# Reading a nanobody interface with an iron-sulfur cluster biosynthesis protein

The target is an iron-sulfur cluster biosynthesis family protein from Chengkuizengella. The site is a helical stretch and its neighbouring loops and strands, where exposed hydrophobic side chains lie beside charged ones.

Target sequence: MQITITESAKNELMNKVNTDQYYIKLAHDAEGCGCIMSGVAQLWIVDEKDEFDLESNSEPFSILYDSRHEVFFEQEMKLDYIPNKKSFSLSSKQQIYNASMNLYKK

Starting nanobody (VHH): QVQLVESGGGLVQAGGSLRLSCAASGSISNIIHMGWYRQAPGKERELVAAIAIDGITKYADSVKGRFTISRDNAKNTVYLQMNSLKPEDTAVYYCNFGIVVTEDGHRYIYNYWGKGTPVTVSS

Numbering runs sequentially along each chain, with no antibody scheme. Every verdict on binding here is computed from a predicted structure, and nothing is measured.

In the starting model, the binder's CDR2 sets A50, A52 and I56 around target V71 and F72, while its D54 pairs with target R68. CDR1 lies against target S67, R68, E70 and V71, and CDR3 reaches across to target L54. Each step makes one or two substitutions in the baseline, the best binder design so far.

## Step 1: D54→Y

The CDR2 substitution D54→Y ranks far lower than the starting design. The aspartate forms a salt bridge with target R68 and a hydrogen bond to target H69, whereas the tyrosine variant cannot be placed reliably. Lost charge, added bulk or both could be responsible.

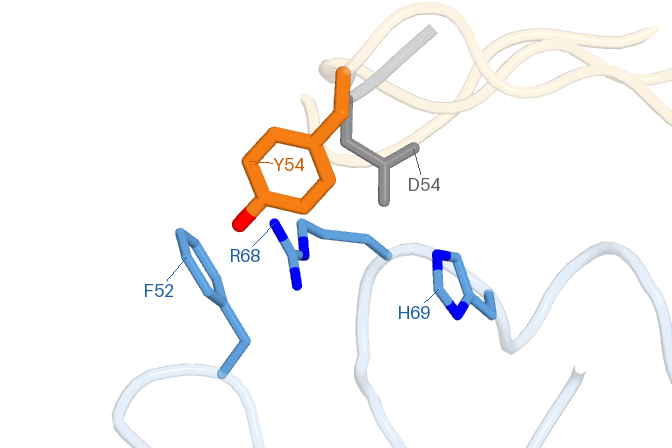
D54→Y laid onto the earlier pose, with the old side chain gray, the new one orange, and target F52, R68 and H69 blue. Dashes in these pictures mark polar contacts in a single prediction; the text follows the consensus of the predictions, so the two can differ.

## Step 2: I56→Y

I56→Y, also in CDR2, underperforms in silico. Isoleucine rests against target A30 and F72, and tyrosine keeps both while reaching target H28 and H69. The wider contact brings no benefit, perhaps because a large polar ring fits here less comfortably than a compact aliphatic group. The isoleucine stays.

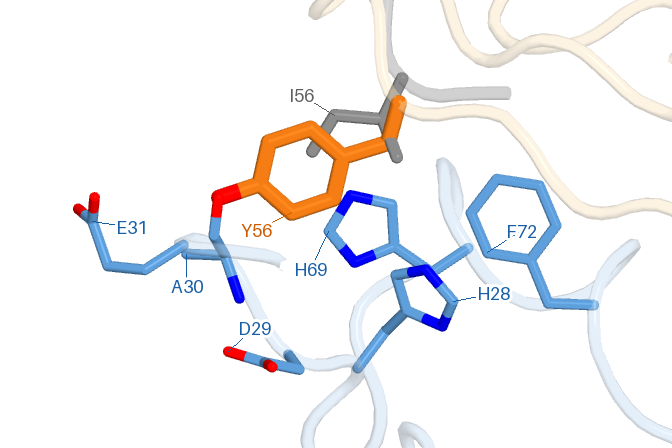
I56→Y among target H28, A30, H69 and F72.

## Step 3: I32→L and H33→Y

Together, I32→L and H33→Y in CDR1 outperform the baseline in silico and are carried forward. Leucine keeps the contacts with target S67 and R68 and adds target F52. Tyrosine preserves the hydrogen bond to target E70 and the packing against target V71, and also leans on R68. The pair seems to extend the packing without giving up a polar partner, though neither change can be credited alone.

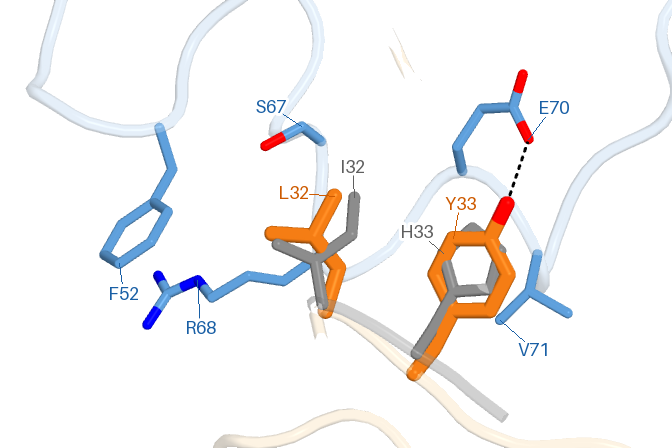
I32→L and H33→Y with target F52, S67, R68, E70 and V71.

## Step 4: L32→Y and Y33→Q

Combining L32→Y with Y33→Q is expected to hurt badly. In the baseline these CDR1 residues span target F52, S67, R68, E70 and V71, but the variant has no dependable pose. Tyrosine may crowd position 32, and glutamine, although able to hydrogen bond, lacks the flat packing face of a ring.

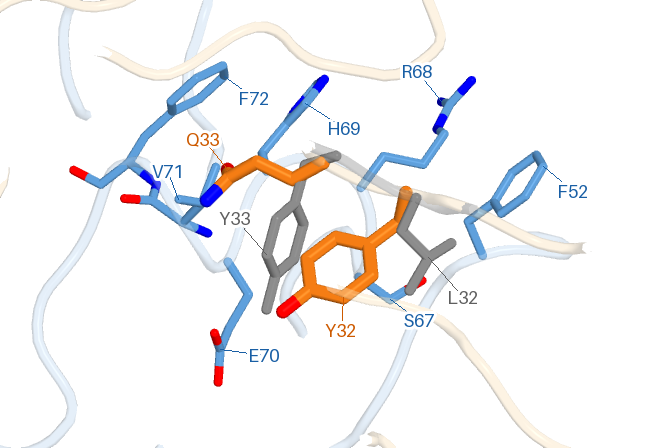
L32→Y and Y33→Q overlaid on the earlier pose near target F52, R68, E70 and V71.

## Step 5: Y33→R and A52→L

With Y33→R in CDR1 and A52→L in CDR2, the design ranks much lower. Binder Y33 hydrogen bonds to target E70, and binder A52 tucks against target R68 and F72. No convincing complex emerges for the variant. Arginine could in principle pair with E70, but it also brings positive charge near R68, while leucine may not fit where a methyl group does.

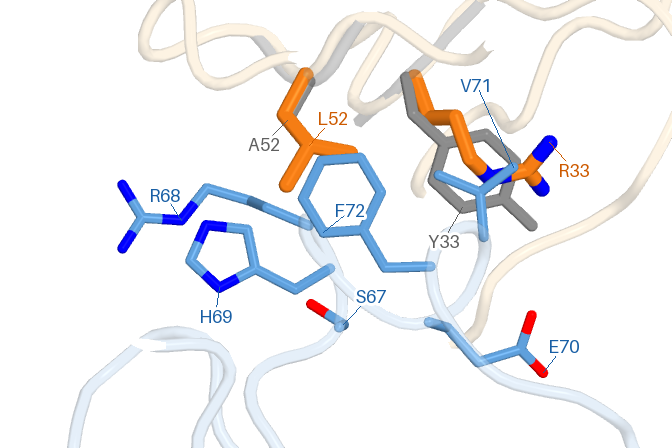
Y33→R and A52→L on the earlier pose, beside target R68, E70, V71 and F72.

## Step 6: D54→R and T57→D

The CDR2 pair D54→R and T57→D underperforms severely in silico. Binder D54 engages target R68 and H69, while binder T57 only grazes target H28 and F72. The variant's placement is uncertain. A plausible reading is that reversing the charge turns attraction to R68 into repulsion, and the new acid at position 57 does not compensate.

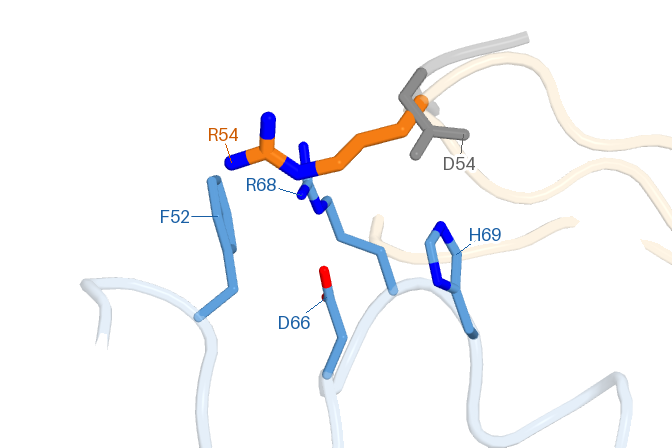
D54→R superposed on the earlier pose, with target F52, D66, R68 and H69.

## Step 7: L32→I and K58→I

L32→I in CDR1 with K58→I in CDR2 ranks far lower. Binder L32 touches target F52, S67 and R68, and binder K58 lies along target F72 and hydrogen bonds to its backbone. The variant gives no trustworthy pose. Since the starting design tolerates isoleucine at 32, suspicion falls on losing the lysine, although this step does not isolate it.

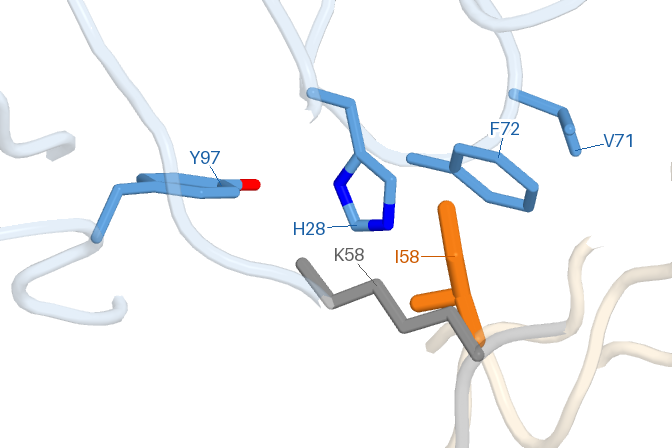
K58→I laid onto the earlier pose near target H28, V71, F72 and Y97.

## Step 8: A50→S and I56→T

Making A50→S and I56→T in CDR2 is expected to hurt greatly. The alanine sits against target V71 and F72, and the isoleucine against target A30 and F72. Both replacements bring a hydroxyl to this nonpolar patch, where shedding water is probably costly. The variant's pose is too uncertain to check that idea.

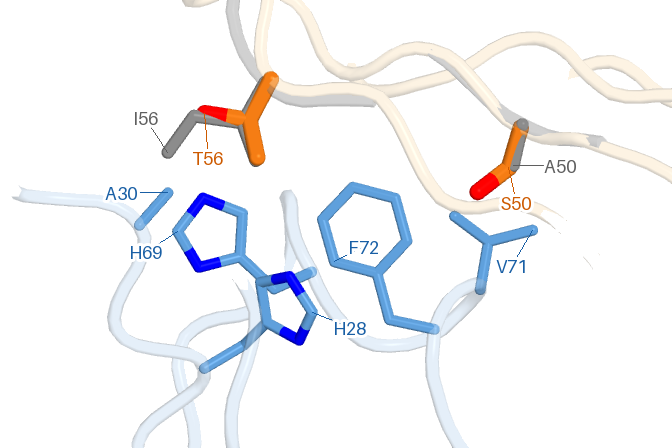
A50→S and I56→T on the earlier pose, with target A30, V71 and F72.

## Step 9: K58→Y

K58→Y ranks lower than the baseline. The binder adopts a different pose, in which the tyrosine lies against target R68 and the lysine's contacts with target F72 are gone. The ring apparently cannot reproduce what a flexible chain with a donor at its tip offers the F72 backbone.

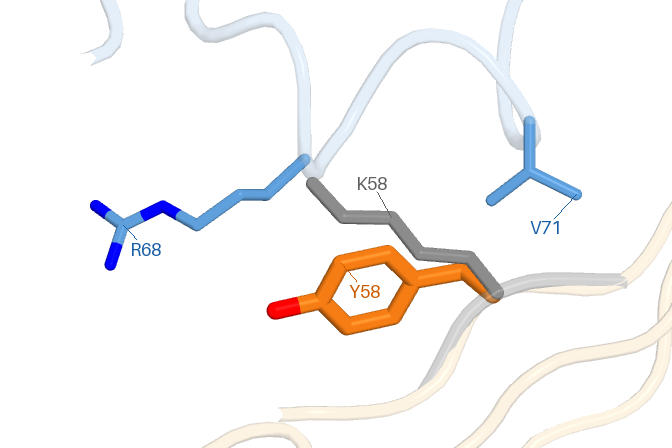
K58→Y with the old binder laid onto the new pose, beside target R68 and V71.

## Step 10: I53→S and I56→L

The CDR2 substitutions I53→S and I56→L rank about level with the baseline, which is retained. Serine gives up most of the packing against target R68. Leucine stays on target F72 and trades target A30 for target I36 and H69. Both changes may be tolerated, or a loss at one may offset a gain at the other.

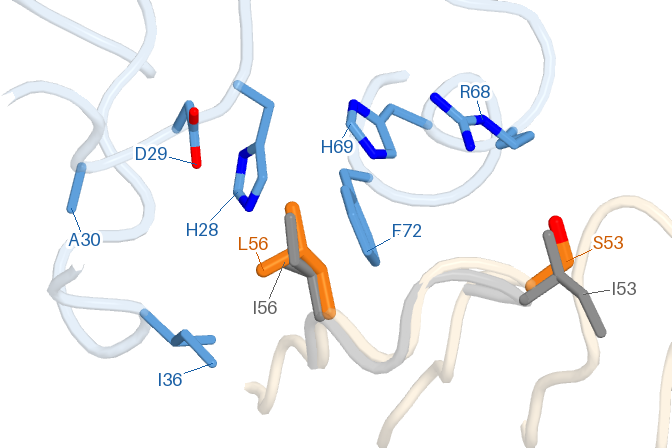
I53→S and I56→L with target A30, I36, R68, H69 and F72.

## Step 11: K58→W

In silico, K58→W underperforms by a wide margin. As with tyrosine, the pose changes and the ring settles against target R68, losing the lysine's packing and hydrogen bond at target F72. The two results suggest that a bulky aromatic is poorly suited to this position.

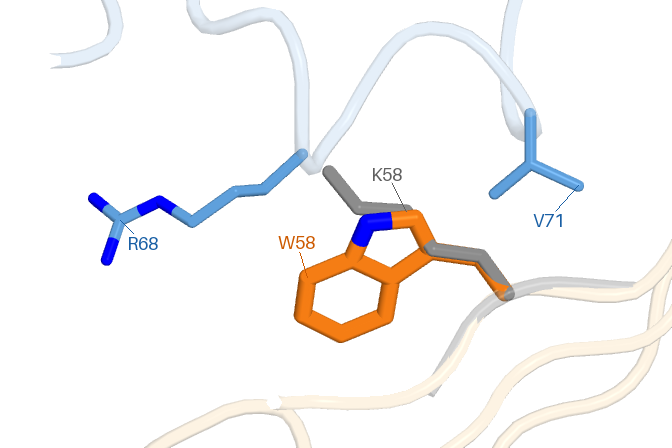
K58→W near target R68 and V71, with the old binder superposed on the new pose.

## Step 12: K58→R

K58→R is expected to hurt. Arginine retains both the packing on target F72 and the bond to its backbone, and it adds contacts with target H28 and Y97 and a hydrogen bond to target Q95. These contacts do not explain the decline. Evidently positive charge and that backbone bond are not the whole requirement, and lysine stays.

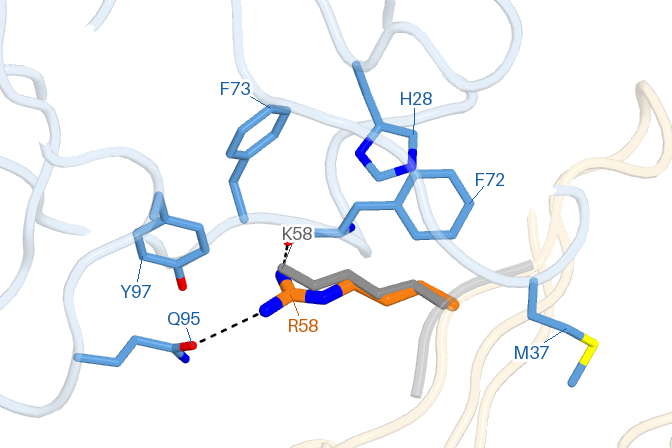
K58→R among target H28, F72, Q95 and Y97.

## Step 13: A50→G and N96→M

Pairing A50→G in CDR2 with N96→M in CDR3 ranks much lower. Glycine all but loses the alanine's contact with target V71 and F72, while methionine packs against V71, which the asparagine only brushes.

Elsewhere, binder Y33 touches target E70 without hydrogen bonding to it, binder I109 leaves E70, and binder R107 comes off target L54. Framework E44 gains packing on target Q94. The pair seems to disturb the fit well beyond the substituted positions.

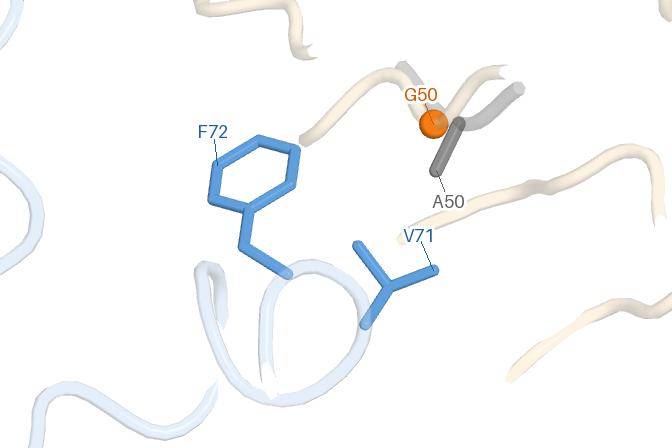
A50→G beside target V71 and F72.

## Step 14: A52→L and D54→G

A52→L with D54→G strongly underperforms in silico. The baseline's alanine fits against target R68 and F72, and its aspartate bonds to target R68 and H69. The variant finds no reliable placement. Both designs carrying binder L52 fare badly, which is consistent with crowding, but removing the aspartate could be enough here.

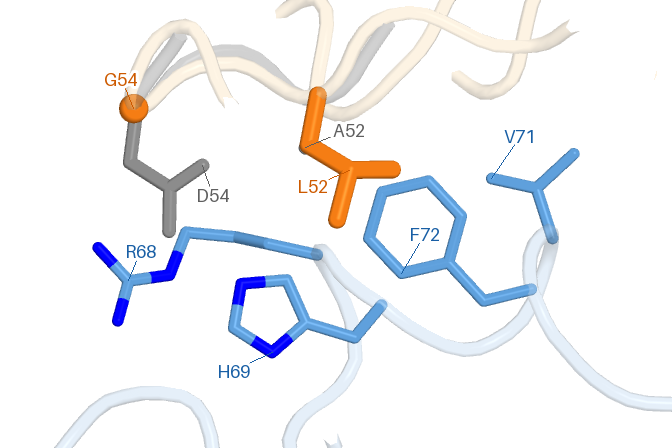
A52→L and D54→G overlaid on the earlier pose, with target R68, H69, V71 and F72.

## Step 15: L32→Y

On its own, L32→Y ranks far lower. The leucine's fit against target F52, S67 and R68 gives way to an unresolved pose, probably because the ring is too large for that space. This substitution could therefore account for step 4, leaving the effect of Y33→Q unknown.

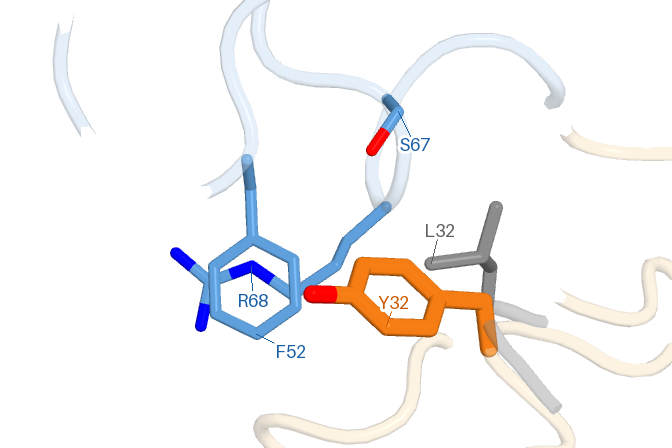
L32→Y on the earlier pose, next to target F52, S67 and R68.

## Step 16: D54→N

D54→N is expected to hurt severely. Asparagine is nearly the same size as aspartate and could still hydrogen bond to target H69, but it cannot form the salt bridge with target R68. No pose is predicted with confidence. Every replacement tried here removes the negative charge and fares badly, and this close analogue points most directly to charge as the reason.

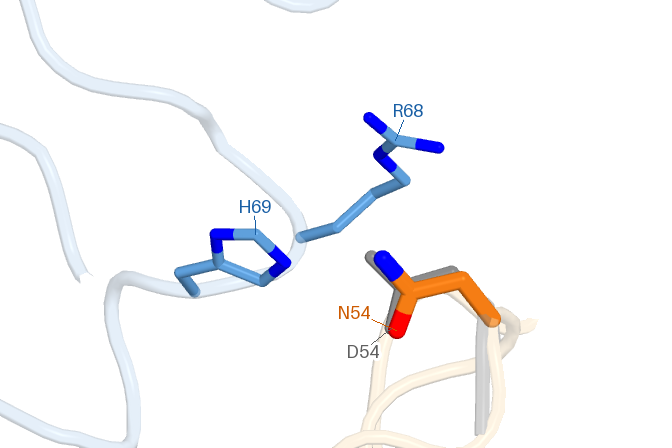
D54→N laid onto the earlier pose, with target R68 and H69.

## Step 17: N111→R

The CDR3 substitution N111→R ranks higher and joins the baseline. The asparagine has no persistent target contact, whereas arginine just reaches target E70 and Q75. Framework Y37 also comes to rest on target V71. The arginine's contacts are light, so the benefit may come from attraction to the acidic E70 or from a small improvement in seating.

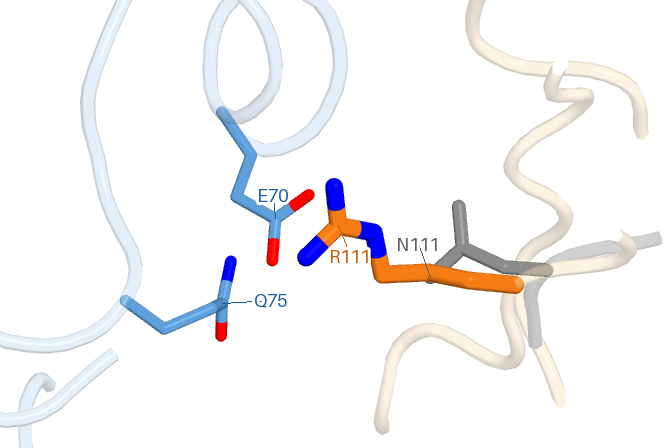
N111→R with target E70 and Q75.

## Step 18: N30→I

N30→I in CDR1 underperforms heavily in silico. Neither side chain makes lasting contact with the target. Even so, binder A52 and D54 lose their packing on target R68, and binder R107 loses its hydrogen bond to the backbone of target E51. The effect looks indirect, perhaps through a role for the asparagine in shaping CDR1.

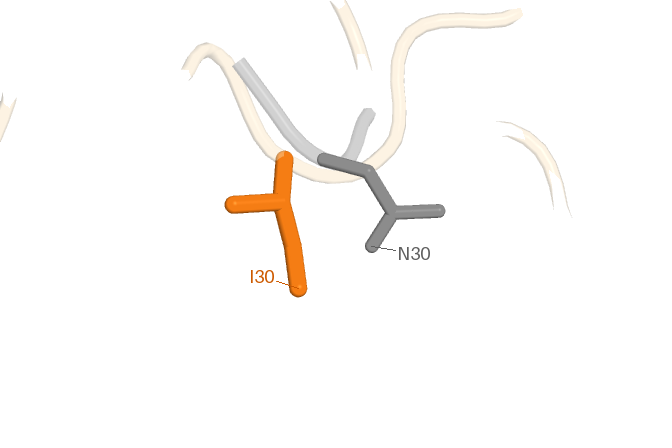
N30→I, with no target residue close enough to draw.

## Step 19: I53→V and V100→L

I53→V in CDR2 and V100→L in CDR3 are together expected to help, and both are kept. Valine at 53 maintains the packing against target R68. At 100, where valine has no steady partner, the longer leucine reaches target L54. That new hydrophobic contact is an appealing explanation, but the two substitutions are not tested separately.

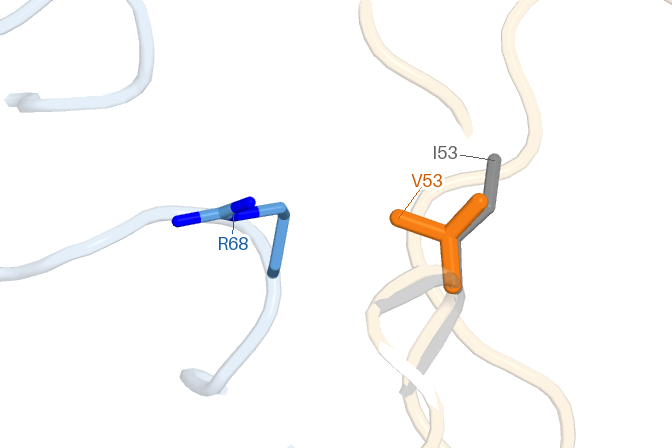
I53→V beside target R68.

## The resulting design

The best design comes from step 19 and carries I32→L, H33→Y, I53→V, V100→L and N111→R. It ranks far higher than the start, and its interface is predicted with confidence.

Final sequence: QVQLVESGGGLVQAGGSLRLSCAASGSISNILYMGWYRQAPGKERELVAAIAVDGITKYADSVKGRFTISRDNAKNTVYLQMNSLKPEDTAVYYCNFGILVTEDGHRYIYRYWGKGTPVTVSS

In this model, binder R111 forms a salt bridge with target E70 and a hydrogen bond to target Q75. Binder D54 keeps its hydrogen bond to target H69 but no longer shows the salt bridge to target R68, so the apparent value of its charge may not depend on that one pairing.

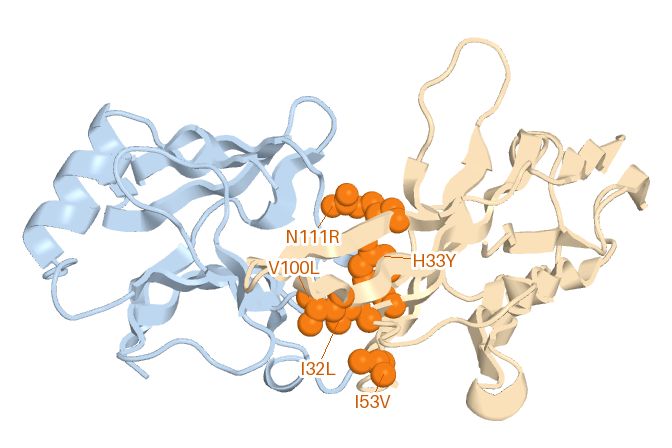
The whole final complex, with the target pale blue, the binder pale orange and the side chains that differ from the start as orange spheres.

## What this target wants from a binder

The predictions favor close, nonpolar cover for target V71 and F72. The binder supplies it with alanines at 50 and 52, a medium aliphatic side chain at 56, and framework Y37 and L47. Lysine at 58, which packs along F72 and bonds to its backbone, ranks above every replacement tried.

Around that patch, they favor complementary charges, with binder D54 near target R68 and H69 and binder R111 near target E70. In CDR1 the preferred pair is L32, which reaches target F52, and Y33, which bonds to E70 while covering V71. Binder V53 suffices to pack against R68. In CDR3, L100, R107 and I109 gather around target L54, and R107 also bonds to the backbone of target E51 and D53.

On the binder, the predictions argue against removing the acid at 54, putting aromatic rings at 32, 56 or 58, and placing isoleucine at 30, even though that position lies off the interface. Paired substitutions give more tentative warnings against glycine or serine at 50, leucine at 52, threonine at 56, and glutamine or arginine at 33.